# Minibinder variants against Lactobacillus RelE

The target was the addiction module toxin RelE from Lactobacillus.

Target sequence: MEHKIKFMYTKVFMNHWFECDLNLDDRKELEDGIIRFIQEAPVNNHGHDFPGAIMQDTGGAVKYRFTPSKSNKGKSGSYRTIYFTFDDQAKLFLFFDIYPKSKKESLTNQQKKMLKKFSKDIKLFVKRGND

Starting binder sequence: SPKELIAERDRLLKELPPEERKQWIKIWNKLFNMLSDNMSDEDLETYLRFEIRIAKGWVAKSKRERAAAQ

Modelled complex:
Amino acid sequence: MEHKIKFMYTKVFMNHWFECDLNLDDRKELEDGIIRFIQEAPVNNHGHDFPGAIMQDTGGAVKYRFTPSKSNKGKSGSYRTIYFTFDDQAKLFLFFDIYPKSKKESLTNQQKKMLKKFSKDIKLFVKRGND
Amino acid sequence: SPKELIAERDRLLKELPPEERKQWIKIWNKLFNMLSDNMSDEDLETYLRFEIRIAKGWVAKSKRERAAAQ
Repeated sequence: MEHKIKFMYTKVFMNHWFECDLNLDDRKELEDGIIRFIQEAPVNNHGHDFPGAIMQDTGGAVKYRFTPSKSNKGKSGSYRTIYFTFDDQAKLFLFFDIYPKSKKESLTNQQKKMLKKFSKDIKLFVKRGND
Repeated sequence: SPKELIAERDRLLKELPPEERKQWIKIWNKLFNMLSDNMSDEDLETYLRFEIRIAKGWVAKSKRERAAAQ
């Protein structure tokens, strides 16, 4: 049976992705990195089976650093991605945003509040459906 | 195909009481409106399969709740 890891992307994520001059090969690289993390059974990530770190006050959004292998394109460095993950019989990753680490340090409080509300609503719906 | 998945999703939603259906539509339309406008058929299938899995659980729970109230 094929591996059940799926990815969804918001309009904001894809717009910023292309603004960062990232292409579809880069997106496959992002996905492959997450898949590899899950397959390798990480030694220590605070007991979590997904890469990155949970952001406080976001309802469980995860910040995850992406460094494309094509870093020799003139603007080197890492990008920060923001995603939610859901364990719904399959691992589902929903990417909300991406930006160069040098351009932006963190989400605004208003962005965190919107993520928290969205997370609460969706998690309640998922939990009820899994009852 | 996306068309078949949409039909399956719509059949499941018809099994929900109107008030639950309104709650469903409000939240899931918000999620869908946030997704990329240029979703491929594969991207759309991923979204629809996720929605259908949750909808099946809601329908089952709603049926249990209605039976218990009888």

Nothing was tested at the bench; all structures and effects on binding are model predictions.

## Candidate 1: W24H/R49D

Binder W24, in helix 2, rested on target F125, while R49 in helix 3 had no stable partner. Predicted affinity rose, and this became the parent sequence. H24 kept the F125 contact and D49 stayed uninvolved. Binder I54 also reached F125, and R53 moved its salt bridge from target D88 to D87. These adjustments may have helped, but neither mutation was tested alone.

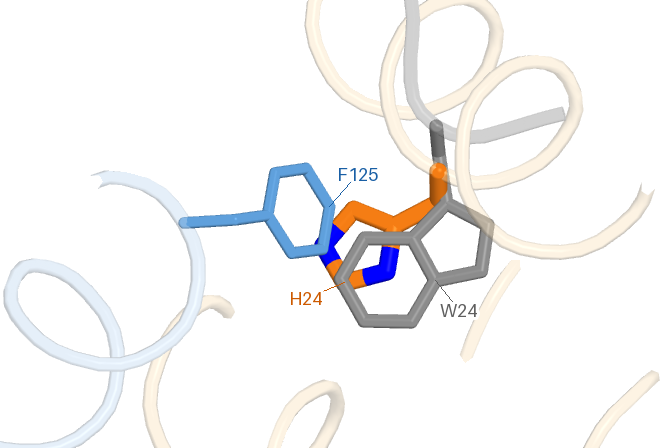
W24H beside target F125, with the old side chain gray, the new one orange and target residues blue. In every panel, a dashed line is a polar contact in that particular model; only those that persist from model to model count as bonds in the text.

## Candidate 2: Q23L/I27F

In helix 2, binder Q23 grazed target F125, and I27 lay against D121, I122 and F125. The pair was computed to be neutral and was not kept. Both replacements met the same partners as before, suggesting that extra hydrophobic surface added little here.

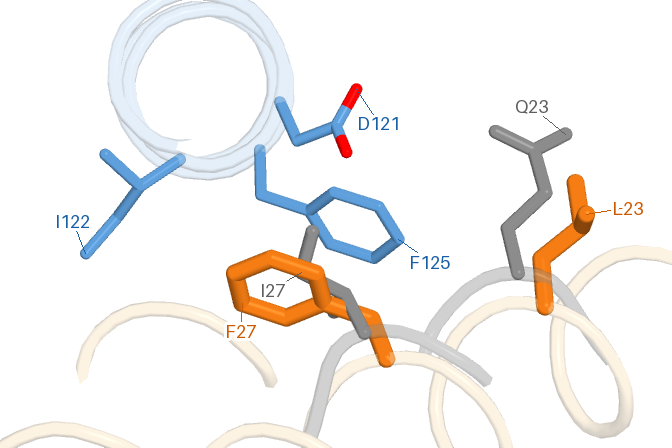
Q23L/I27F with target D121, I122 and F125.

## Candidate 3: K30Q/E65R

Binder K30 (helix 2) and E65 (helix 3) formed salt bridges with target D121 and R128, respectively. Predicted affinity hardly moved, and the parent sequence stayed. Both bridges disappeared, but Q30 met target F118 and binder K61 hydrogen-bonded to the R128 backbone, possibly compensating.

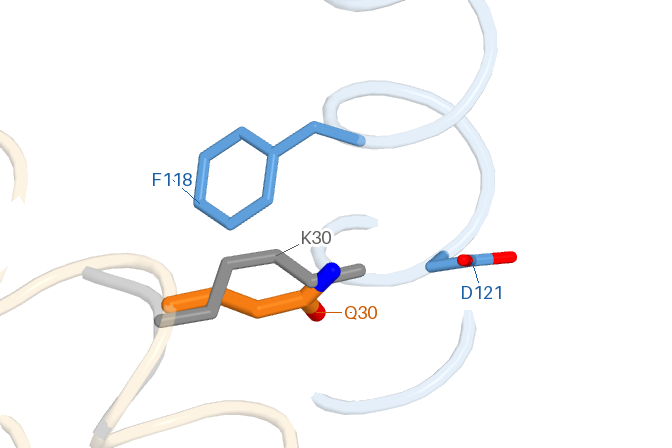
K30Q with target F118 and D121.

## Candidate 4: R53N/K61D

In helix 3, binder R53 paired with target D87, while K61 paired with target D131 and lay against the similarly charged R128. Predicted affinity fell sharply, and the mutations were dropped. N53 touched target Q89, and D61 only brushed R128 and G129. Losing two salt bridges to acidic residues probably outweighed any relief of repulsion.

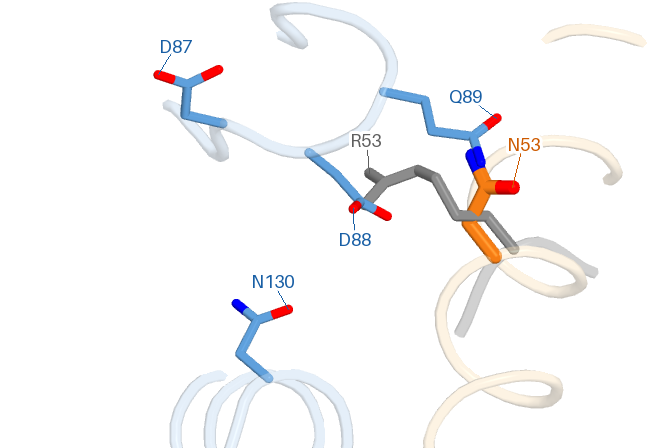
R53N with target D87, D88, Q89 and N130.

## Candidate 5: L31M/F50L

Binder L31 (helix 2) contacted target F118, and F50 (helix 3) sat against target F86, L92 and V126. The combination was computed to be unfavorable and was discarded. M31 added target F96, but L50 lost L92, and binder R53 lost its bridge to D87. Leucine may have filled this hydrophobic patch less well than an aromatic ring, though its effect was not isolated.

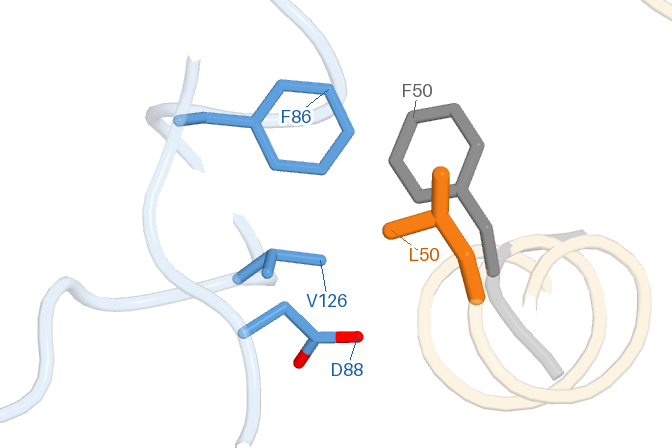
F50L with target F86, D88 and V126, the old binder overlaid on the new pose.

## Candidate 6: D37Q

Binder loop residue D37 lay against target K11 in a salt bridge. Predicted affinity was essentially unchanged, so D37 stayed. Glutamine preserved the contact without the charge pairing, suggesting that this bridge contributed little net stability.

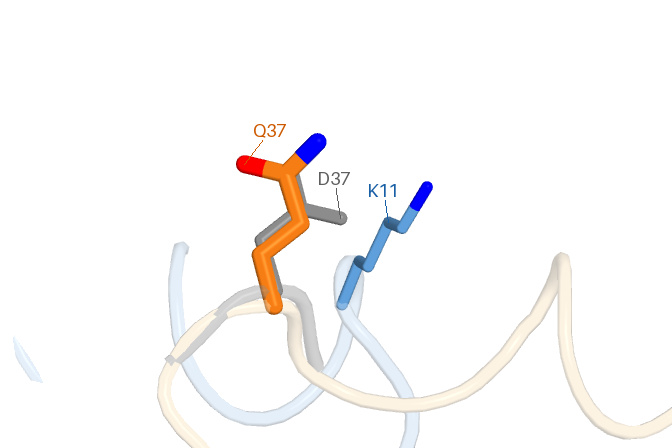
D37Q beside target K11.

## Candidate 7: W28A/N33Q

In helix 2, binder W28 touched target F125, and N33 made a backbone hydrogen bond with target K11. Predicted affinity was higher, and both mutations entered the parent sequence. The pose shifted: A28 still touched F125, Q33 had no lasting contact, and binder L31 gained target D121, I122 and F125. Binder E20 lost its salt bridge and M34 its backbone hydrogen bond. Removing the bulky indole may have let the helix settle differently, but the two mutations' contributions could not be separated.

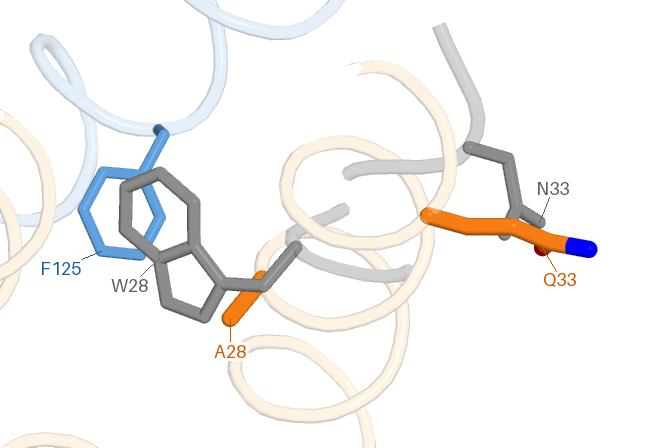
W28A/N33Q with target F125, the old binder overlaid on the new pose.

## Candidate 8: Y47F/F50L

In helix 3, binder Y47 touched target I122, while F50 spanned F86, D87, L92, I122 and V126. This candidate was computed to be strongly unfavorable and was set aside. F47 added target M8 and F86, but L50 no longer reached I122 or V126. Both candidates carrying F50L had lost hydrophobic contacts there, suggesting a need for the larger ring, although losing the tyrosine hydroxyl could also have mattered.

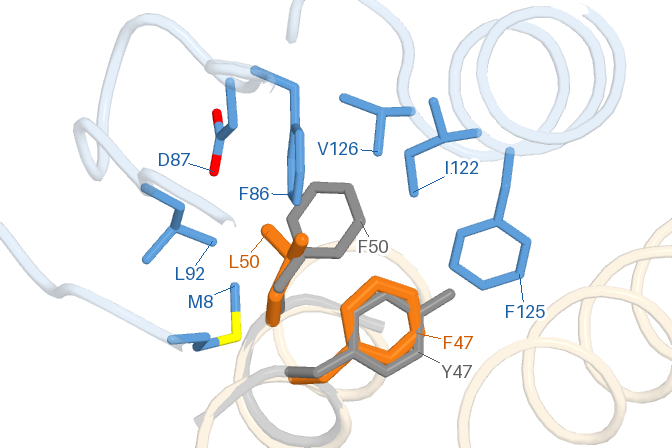
Y47F/F50L with target M8, F86, D87, L92, I122, F125 and V126.

## Candidate 9: H24D/L35W

Binder H24 in helix 2 now leaned on target R128, and loop residue L35 on target F118. Predicted affinity was far lower, and the parent sequence was retained. No reliable pose emerged, so contacts could not explain the result. Crowding by tryptophan or a poorly accommodated charge remained conjectures.

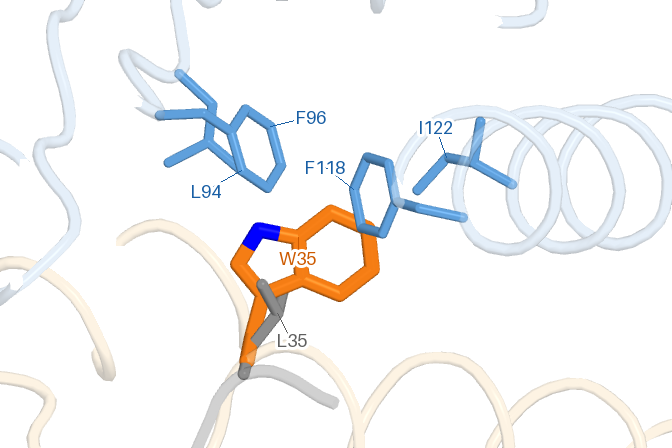
L35W overlaid on the earlier design's pose, with target L94, F96, F118 and I122.

## Candidate 10: I27S/D43R

Binder I27 (helix 2) lay against target D121, L124 and F125. Binder D43 (helix 3) touched target M8 and hydrogen-bonded to the Y9 backbone. Predicted affinity fell steeply, and neither mutation was kept. S27 made no persistent contact, while R43 paired with target E31 but approached the positive R27. Lost nonpolar packing from the small, polar serine was a plausible cause, perhaps compounded by repulsion.

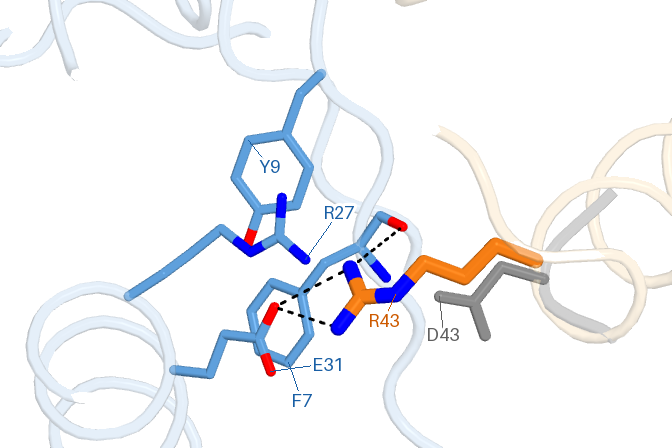
D43R with target F7, Y9, R27 and E31, the old binder overlaid on the new pose.

## Candidate 11: M39Y/R53L

Binder loop residue M39 contacted target M8 and L94, and R53 in helix 3 bridged to target D87. Predicted affinity was lower, so the pair was dropped. Y39 met target M8, Y9 and T10 and hydrogen-bonded to the F95 backbone, while L53 touched A90. The missing D87 bridge may have been costly, as may binder N38's lost hydrogen bonds to the target backbone at K11 and V12.

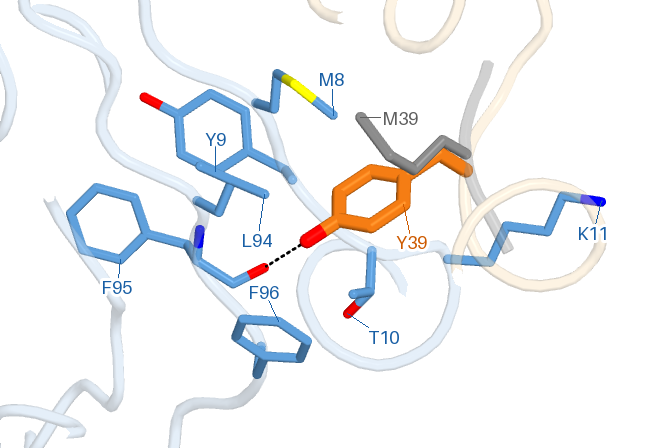
M39Y with target M8, Y9, T10, K11, L94, F95 and F96.

## Candidate 12: L31F

Binder L31 in helix 2 sat among target F118, D121, I122 and F125. The mutation was computed to be neutral and was not adopted. In a shifted pose, F31 kept F118 and I122 but exchanged the others for target M8 and L94, apparently trading one packing arrangement for a comparable one.

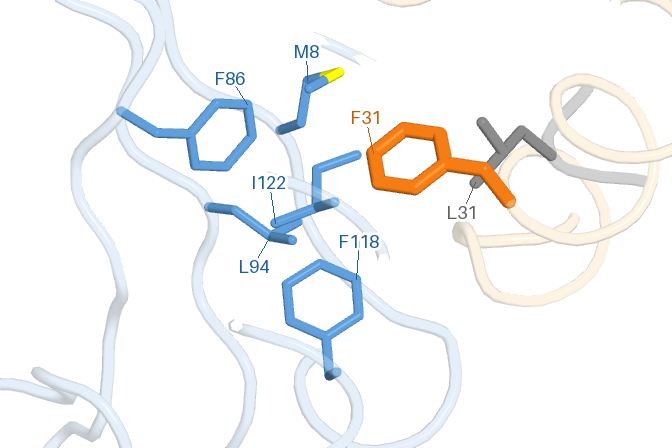
L31F with target M8, F86, L94, F118 and I122, the old binder overlaid on the new pose.

## Candidate 13: D43E

Binder D43 in helix 3 contacted target M8 and the Y9 backbone. Predicted affinity stayed level, leaving the parent sequence in place. The longer E43 formed a salt bridge with target R27, and the pose shifted. Backbone hydrogen bonds to target K11 returned while binder L31 lost packing, changes that may have cancelled out.

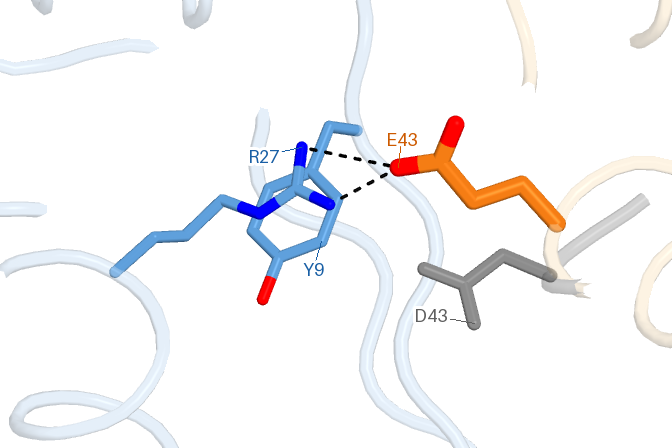
D43E with target Y9 and R27, the old binder overlaid on the new pose.

## Candidate 14: I25T

Binder I25 in helix 2 had no consistent contact with the target. Predicted affinity was about the same, and I25 was retained. Threonine found no partner either, as expected for a position outside the interface.

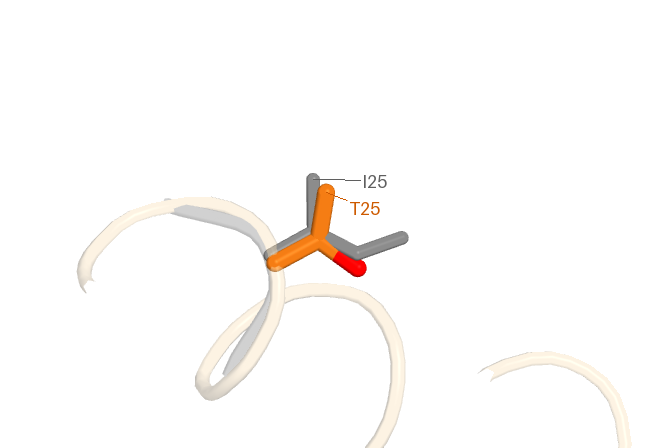
I25T, with no target residue near enough to draw.

## Candidate 15: K30I/D43K

Binder K30 (helix 2) only skimmed target D121, while D43 (helix 3) engaged target M8 and Y9. The pair was computed to be neutral and was not carried forward. The pose shifted, with I30 against target F118 and K43 near the positive R27. New packing may have offset repulsion. Alternatively, position 43 tolerated a positive charge, which would point toward I27S in candidate 10.

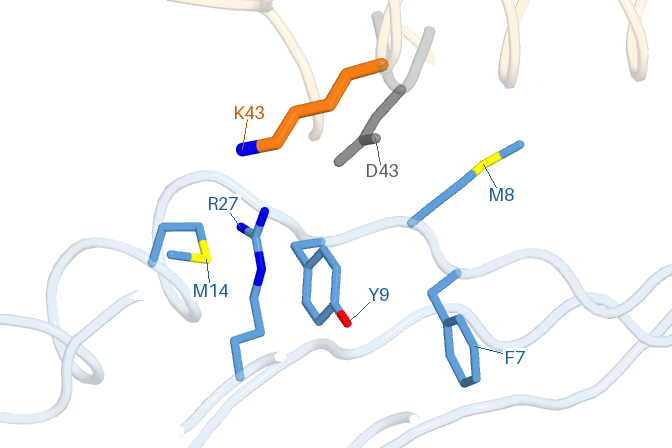
D43K with target F7, M8, Y9, M14 and R27.

## Candidate 16: S36D

Binder loop residue S36 had no stable target contact in the parent sequence. The mutation was computed to be favorable and was kept. In a shifted pose, D36 touched target M14 and formed a backbone-to-backbone hydrogen bond with Y9. Binder E20 regained target R128, and H24 regained F125. Serine had made the same Y9 bond in the starting design, so aspartate may have helped by favoring a loop conformation that allowed it.

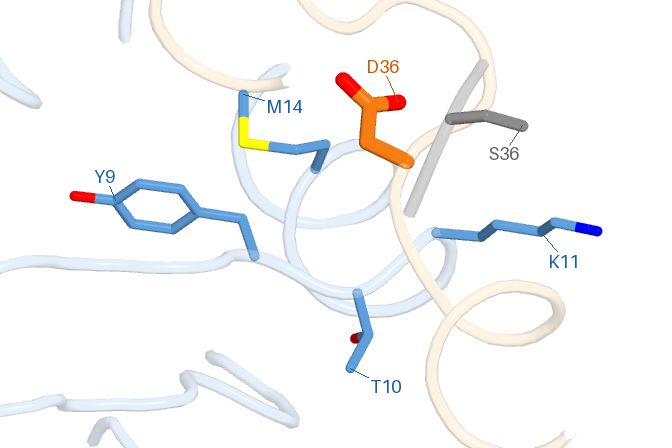
S36D with target Y9, T10, K11 and M14, the old binder overlaid on the new pose.

## Final sequence: W24H/W28A/N33Q/S36D/R49D

Candidate 16 was the best overall, with a confidently modelled interface and a predicted affinity far higher than that of the starting design.

Final binder sequence: SPKELIAERDRLLKELPPEERKQHIKIANKLFQMLDDNMSDEDLETYLDFEIRIAKGWVAKSKRERAAAQ

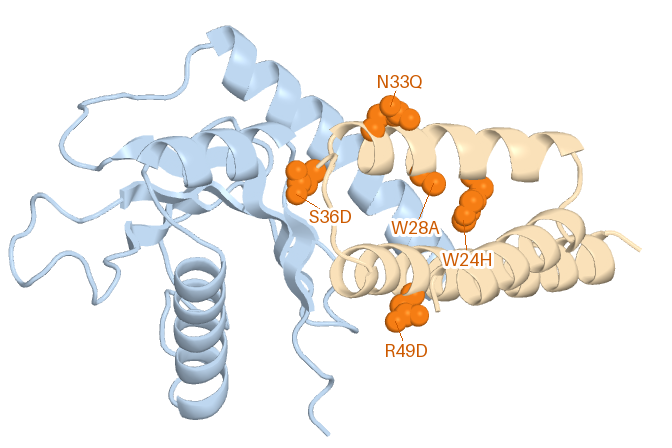
The final complex, with the target pale blue, the binder pale orange and side chains that differ from the start as orange spheres.

The predictions favored a hydrophobic core over target M8, F118, F125, V126 and their neighbors, supplied by binder I27, L31, M34, L35, Y47, F50, I54 and W58. Positions 27 and 31 accepted either aliphatic or aromatic side chains, whereas position 50 appeared to prefer phenylalanine to leucine. Positions 24 and 28 did not need tryptophan.

Around that core, the predictions favored backbone pairing of binder M34 and D36 with target K11 and Y9, with aspartate preferred over serine at 36. They also appeared to favor arginine at binder position 53, opposite target D87. The charges at binder positions 30, 37, 43 and 65 seemed more negotiable.

The changes to avoid, each inferred from paired mutations, were a small polar residue at binder position 27, a smaller side chain at 50, loss of the positive charge at 53 (especially alongside K61D), and the H24D/L35W combination.